The target is the bacterial ribonuclease VapC.

Target sequence: MILVDSRGWIEYLAGRPKAGRFASYIEGREPLLVCAIEIYEVYKVIRRDISEERAVEAVSALRRATIAPVDEPLALEAADLSLTHGLAMADSLVYATARRFRAKLVTGDADFEGLAAPSSSADPRRTPHGGQSKRGALYG

Starting nanobody, numbered sequentially along the chain: EVQLVESGGGLVQAGESLRLSCAASGSIAGAQRVGWYRQPPGKQREGVAAIYLLGNIQYAESVKGRFAISKANAKNTVYLQMNSLRPEDTAVYYCKVAKNFRAYWGQGTQVTVSS

Structure prediction before any mutation:
Amino acid sequence: MILVDSRGWIEYLAGRPKAGRFASYIEGREPLLVCAIEIYEVYKVIRRDISEERAVEAVSALRRATIAPVDEPLALEAADLSLTHGLAMADSLVYATARRFRAKLVTGDADFEGLAAPSSSADPRRTPHGGQSKRGALYG
Amino acid sequence: EVQLVESGGGLVQAGESLRLSCAASGSIAGAQRVGWYRQPPGKQREGVAAIYLLGNIQYAESVKGRFAISKANAKNTVYLQMNSLRPEDTAVYYCKVAKNFRAYWGQGTQVTVSS
Repeated sequence: MILVDSRGWIEYLAGRPKAGRFASYIEGREPLLVCAIEIYEVYKVIRRDISEERAVEAVSALRRATIAPVDEPLALEAADLSLTHGLAMADSLVYATARRFRAKLVTGDADFEGLAAPSSSADPRRTPHGGQSKRGALYG
Repeated sequence: EVQLVESGGGLVQAGESLRLSCAASGSIAGAQRVGWYRQPPGKQREGVAAIYLLGNIQYAESVKGRFAISKANAKNTVYLQMNSLRPEDTAVYYCKVAKNFRAYWGQGTQVTVSS
């Protein structure tokens, strides 16, 4: 099972320079998984950068994949992963979804590439500090 | 299910042109990707040109400026215009359509470019 992140979907659907790399995964034989937050991100980026008509086409294409909902247990796990790994909200939801389904996460983002497998560590190395946390760095 | 049939291949001299056609048995409107691949003698299949869902086109560097991909949704046909052909363009050319995240392939058409 393969989960392509939102940036990978945009690359593929829009035919950006790295589209061919993502095409090899998307057009393969493995089942495709999409986190529901990726629909939000794909629609928003394409609507902003191209048009509403193109954004509707892109989201319609994503409905061919299995859509994983964001439920309460996933949201809590994603929040923990966000704090532990310094991930923005959307990235943490995608990572948590990949972990829940044991899916291969396919990304062009270097910040993700080291996080493919679940860690057994429960080390809370990221905590909100009184003035140290940079809220902008946690946005996706 | 989509069946693809390529045509327009043949033997040509270096510097000449060919136009390949790929007729689809079903609609190619809304396809996530349509494109052409080629397999040179003794080599692995490689991408040549593709049109993506949102309209952008990608070419292999080796064919930029010489080849042009297009499609006619009303005719369910994909085209490859090949200009300034070279011996290294000799290959079996395959049409590919990705629709509903499924890949459909044609059987291929031979293009041979002699010196």

All structures here are computed, and the effect of each substitution is inferred from those predictions rather than measured.

## Design 1: Leu54Glu

The predicted binding call for Leu54Glu, in CDR2, is a large loss. The original leucine rests against the target's Leu13, Ala14, Ile46 and Arg54, and forms a backbone hydrogen bond with Leu13. With glutamate, no reliable pose emerges. A charge is probably costly on this mostly nonpolar patch, even with an arginine nearby.

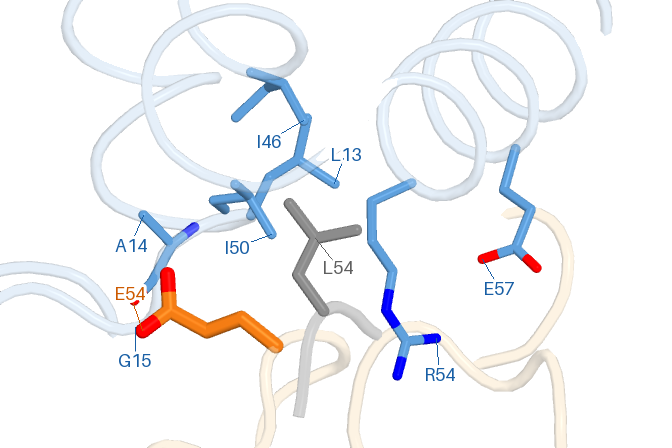
Leu54Glu near the target's Leu13, Ala14, Ile46 and Arg54, with the old side chain gray, the new one orange and target residues blue. The close-ups each come from a single predicted structure, whose polar contacts are dashed; the description keeps to bonds found in a majority of the models.

## Design 2: Ala98Val

Ala98Val, in CDR3, likely favors complex formation, and it becomes the baseline. Both side chains lie against the target's Glu27, which the larger valine may cover more fully. The binder's Phe101 also gains contact with the target's Tyr12, while its Leu53 loses the target's Leu13 and its Asn100 loses Arg64. These mixed changes leave the cause unclear.

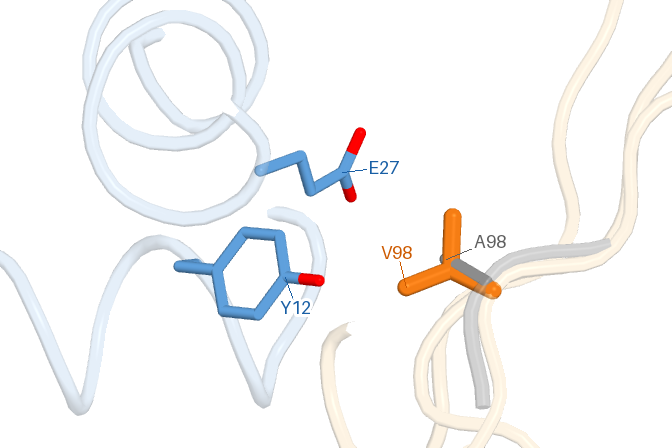
Ala98Val beside the target's Tyr12 and Glu27, with the old binder laid onto the new pose.

## Design 3: Tyr52Phe

In predicted binding, Tyr52Phe is an improvement over the baseline and is carried forward. The CDR2 tyrosine touches the target's Tyr12, Gly15 and Ala19, whereas phenylalanine meets Ala14, Gly15 and Tyr139. Removing the hydroxyl may let the ring settle more easily against this surface. The binder's Leu53 gains the target's Ala58 and its Asn100 regains Arg64, although its Lys96 loses a salt bridge to Glu27.

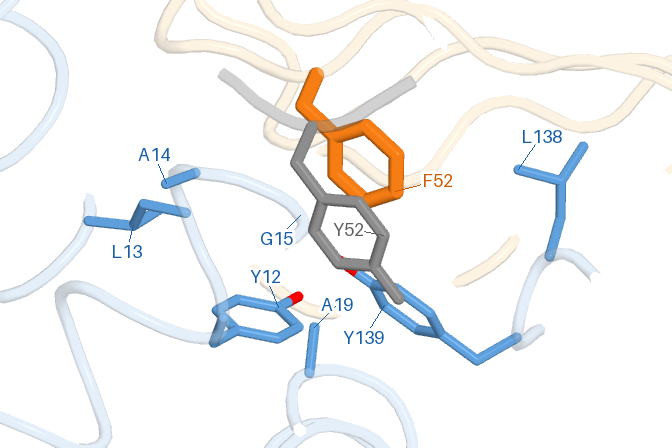
Tyr52Phe with the target's Tyr12, Ala14, Gly15, Ala19 and Tyr139.

## Design 4: Leu54Arg

For Leu54Arg, the computed binding call is a large loss. Leucine's contacts with the target's Leu13, Ala14 and Ile46 give way to a complex that cannot be placed with confidence. Since both charges fare badly here, the likely problem is the loss of nonpolar packing.

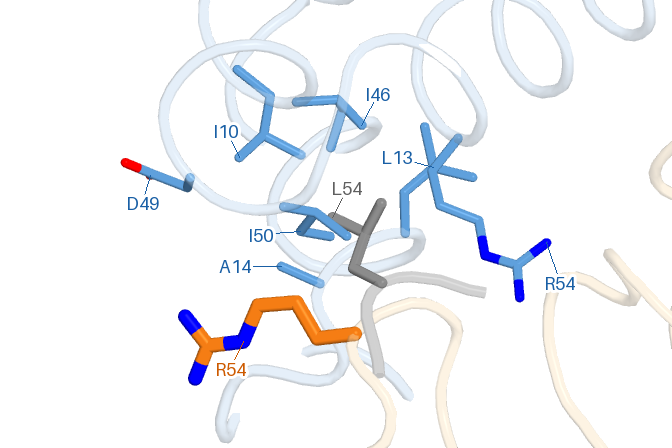
Leu54Arg among the target's Leu13, Ala14, Ile46 and Arg54.

## Design 5: Leu53Phe

Leu53Phe likely disfavors complex formation and is not kept. This CDR2 leucine lies along the target's helical Arg54, Glu57 and Ala58. Phenylalanine keeps all three, reaches Leu13, and adds backbone hydrogen bonds with Leu13 and Arg54. However, the pose shifts, and the binder's framework Tyr37 loses the target's Tyr139 and Gly140. The ring may fit only by displacing the binder.

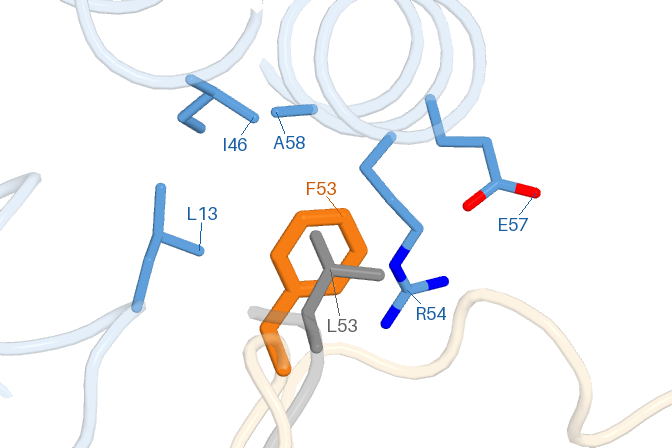
Leu53Phe beside the target's Leu13, Arg54, Glu57 and Ala58.

## Design 6: Gly30Asp

In terms of modelled binding, Gly30Asp is a long step backward from the baseline. The CDR1 glycine only grazes the target's Glu57, and aspartate makes no consistent contact. Elsewhere, the binder's Leu54 gains the target's Ile50 and its Lys96 loses Gly140. These small changes do not explain so large a drop.

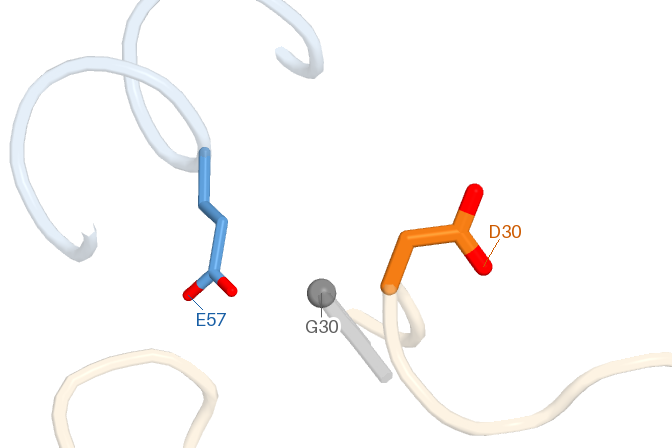
Gly30Asp near the target's Glu57.

## Design 7: Ala29Leu

The binding prediction for Ala29Leu, also in CDR1, is a large loss. Both residues merely brush the target's Glu57, so the extra bulk adds no packing. The binder's Tyr37 loses its contacts with the target's Tyr139 and Gly140, suggesting an indirect effect, though the cause is uncertain.

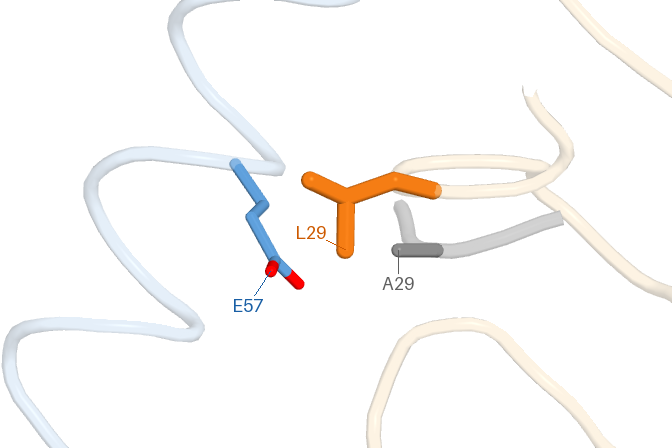
Ala29Leu near the target's Glu57.

## Design 8: Leu54Gln

Leu54Gln is expected to strongly disfavor complex formation. Where leucine fits against the target's Leu13, Ala14 and Ile46, glutamine yields no dependable pose. Glutamine is neutral, so polarity even without charge appears to suit this patch poorly.

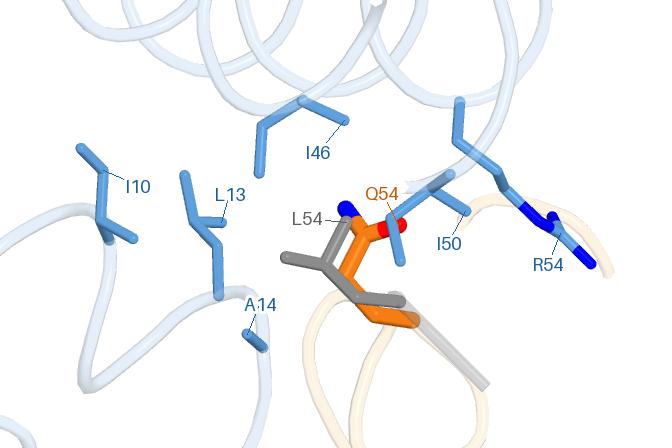
Leu54Gln among the target's Leu13, Ala14, Ile46 and Ile50.

## Design 9: Arg33Ala, Gln58Arg, Val98Ala, Phe101Leu

Together, Arg33Ala, Gln58Arg, Val98Ala and Phe101Leu improve predicted binding and form the new baseline. Alanine at CDR1 position 33 gives up a salt bridge to the target's Glu27 and contact with Tyr139. At CDR2 position 58, glutamine's hydrogen bond to the target's Gly15 backbone is replaced by glancing contacts with Gly15, Arg16 and Pro17. Position 98 returns to alanine, which only skims the target's Tyr12 and Glu27.

In CDR3, Leu101 keeps phenylalanine's contacts with the target's Trp9, Ile26, Leu32, Ala61 and Arg64, but not Tyr12 or Leu62. The binder's Lys96 recovers its salt bridge to Glu27, and its Leu53 gains a backbone hydrogen bond with Leu13, while its Tyr37 leaves the target's C-terminus. Smaller side chains may allow closer seating, but no single substitution can be credited.

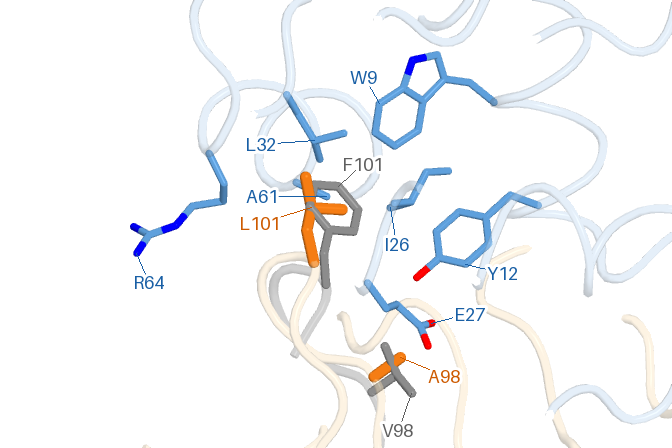
Phe101Leu and Val98Ala with the target's Trp9, Tyr12, Ile26, Glu27, Leu32, Ala61 and Arg64.

## Design 10: Gly30Asp

On this baseline, the predicted binding call for Gly30Asp is essentially no change, and glycine stays. Aspartate now lies against the target's Glu57, which glycine scarcely reaches. Its cost in design 6 therefore seems to depend on the surrounding sequence rather than on a simple repulsion between acids.

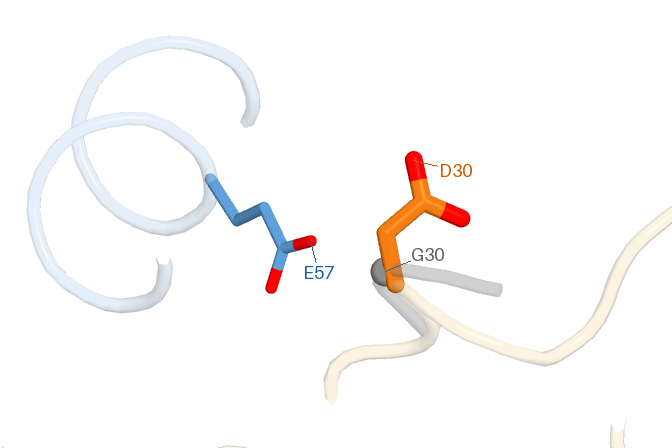
Gly30Asp beside the target's Glu57.

## Design 11: Phe52Gly, Ala98Ile, Asn100Asp, Leu101Ser

The combination of Phe52Gly, Ala98Ile, Asn100Asp and Leu101Ser likely disfavors complex formation strongly, and gives no trustworthy pose. Glycine removes the ring that covers the target's Ala14 and Gly15, and serine puts a small polar group where leucine meets Trp9, Ile26 and Leu32. Isoleucine adds bulk near the target's Glu27, and aspartate adds charge by Arg64. Lost hydrophobic packing is a plausible cause, but the effects cannot be separated.

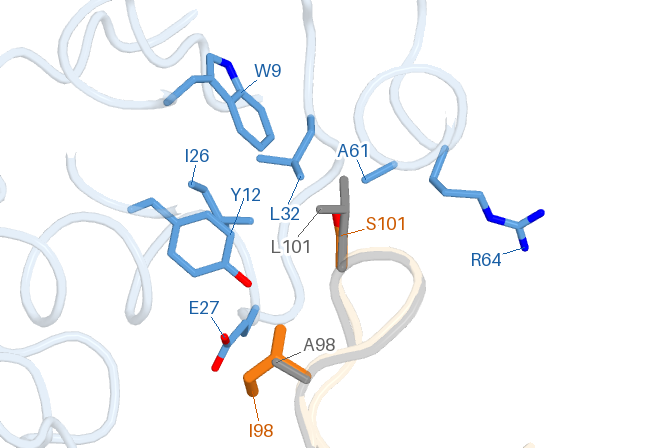
Leu101Ser and Ala98Ile laid onto the earlier design's pose, near the target's Trp9, Ile26, Glu27 and Leu32.

## Design 12: Phe52Leu, Leu53Gly, Leu54Ile, Asn100Asp

For predicted binding, Phe52Leu, Leu53Gly, Leu54Ile and Asn100Asp together fall far below the baseline, with no well-defined pose. In the baseline, the three CDR2 residues cover the target from Leu13–Gly15 across to Ile46 and Arg54–Ala58. Removing one side chain and reshaping two may break that fit. Asn100 also changes beside the target's Arg64, so the blame cannot be assigned.

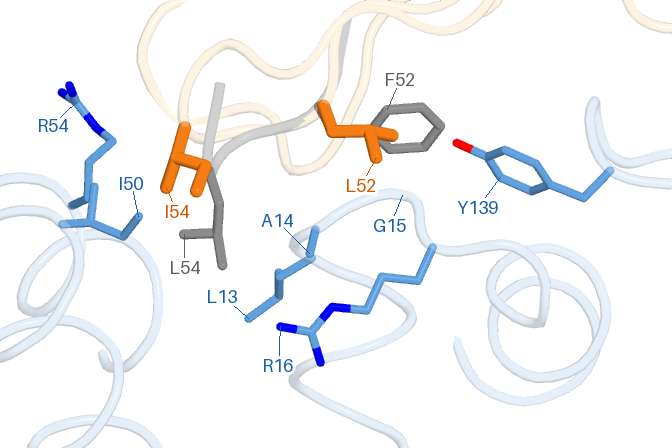
Leu54Ile and Phe52Leu laid onto the earlier design's pose, near the target's Leu13, Ala14 and Gly15.

## Design 13: Leu101Tyr

The modelled binding call for Leu101Tyr is a large loss. Tyrosine retains the target's Trp9, Ile26, Leu32 and Arg64, reaches Ala65, and hydrogen-bonds to the backbone of Ala61 and Leu62. Meanwhile, the binder's Gln32 loses the target's Ala61, and its Leu53 loses Arg54 and Glu57. Phenylalanine occupies this pocket in earlier baselines, so the hydroxyl's added length and polarity may be what unsettles the interface.

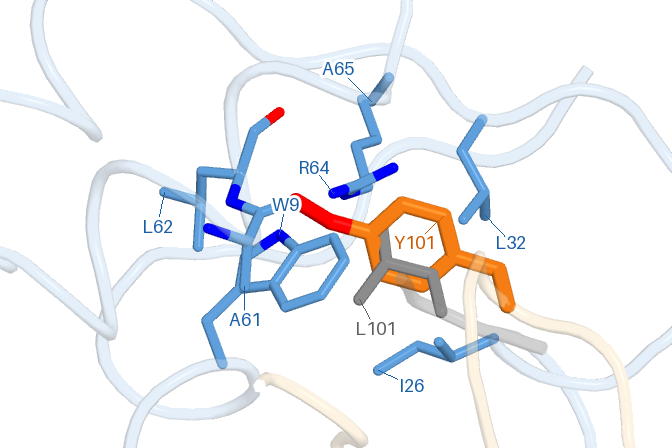
Leu101Tyr among the target's Trp9, Ile26, Leu32, Ala61, Leu62, Arg64 and Ala65.

## Design 14: Gln32Tyr, Phe52Tyr, Leu54Glu, Ala103Ser

Gln32Tyr, Phe52Tyr, Leu54Glu and Ala103Ser are jointly predicted to weigh heavily against complex formation, and no reliable pose is found. They enlarge a CDR1 residue that touches the target's Tyr12, Leu13 and Ala61, and add hydroxyls beside Gly15 and Glu27. They also bring back glutamate at position 54. Design 1 suggests that this alone could suffice, leaving the other effects unresolved.

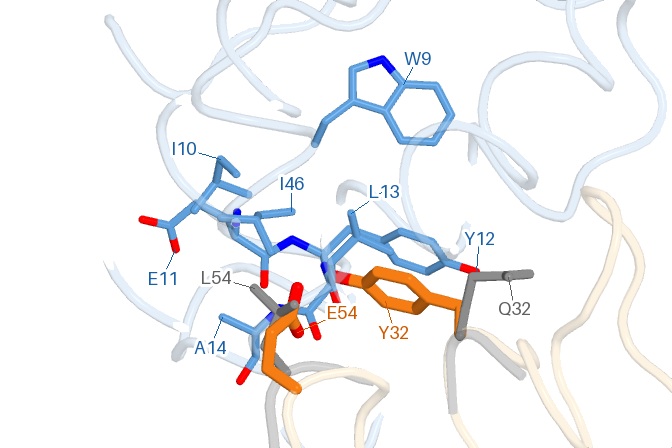
Leu54Glu and Gln32Tyr laid onto the earlier design's pose, near the target's Tyr12, Leu13, Ala14 and Ile46.

## Design 15: Asn100Ala

In terms of predicted binding, Asn100Ala is neither a gain nor a loss, and asparagine stays. Both residues rest against the target's Arg64, so the amide appears to contribute little at this CDR3 position.

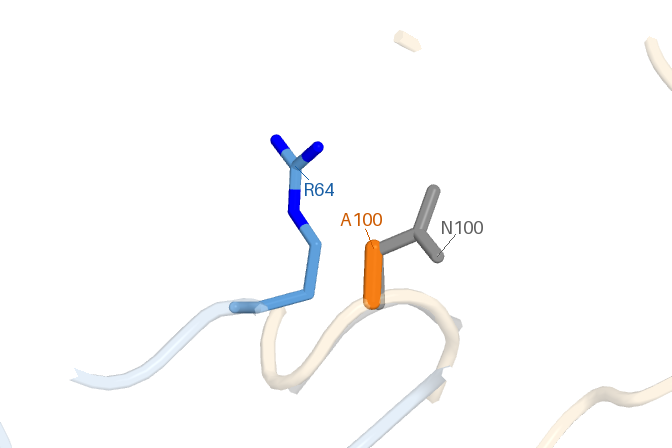
Asn100Ala beside the target's Arg64.

## What the predictions favor

The best overall is design 9, which has a confidently modelled interface and is predicted to bind far better than the start. It carries Arg33Ala, Tyr52Phe, Gln58Arg and Phe101Leu.

Final sequence: EVQLVESGGGLVQAGESLRLSCAASGSIAGAQAVGWYRQPPGKQREGVAAIFLLGNIRYAESVKGRFAISKANAKNTVYLQMNSLRPEDTAVYYCKVAKNLRAYWGQGTQVTVSS

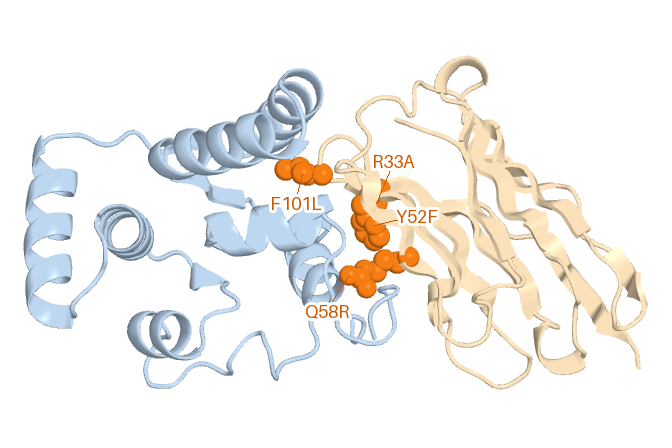
The final complex, with the target pale blue, the binder pale orange and side chains that differ from the start shown as orange spheres.

The predictions favor two hydrophobic anchors. In CDR2, Leu54 sits on the target's Leu13, Ala14 and Ile46. Beside it, position 53 prefers leucine to phenylalanine, and position 52 prefers phenylalanine to tyrosine. In CDR3, position 101 suits leucine or phenylalanine in the pocket formed by the target's Trp9, Ile26, Leu32 and Ala61.

Around these anchors, the binder's Gln32 touches the target's Tyr12, Leu13 and Ala61, its Asn56 hydrogen-bonds to the backbone of Ala14 and Gly15, and its Lys96 pairs with Glu27. None of these three is tested alone. Position 100 accepts alanine, and aspartate at position 30 is neutral or harmful depending on the background.

The predictions argue against charged or polar side chains at binder position 54, tyrosine at 101 and leucine at 29. They also caution against larger rings that add local contacts while disturbing the rest of the interface.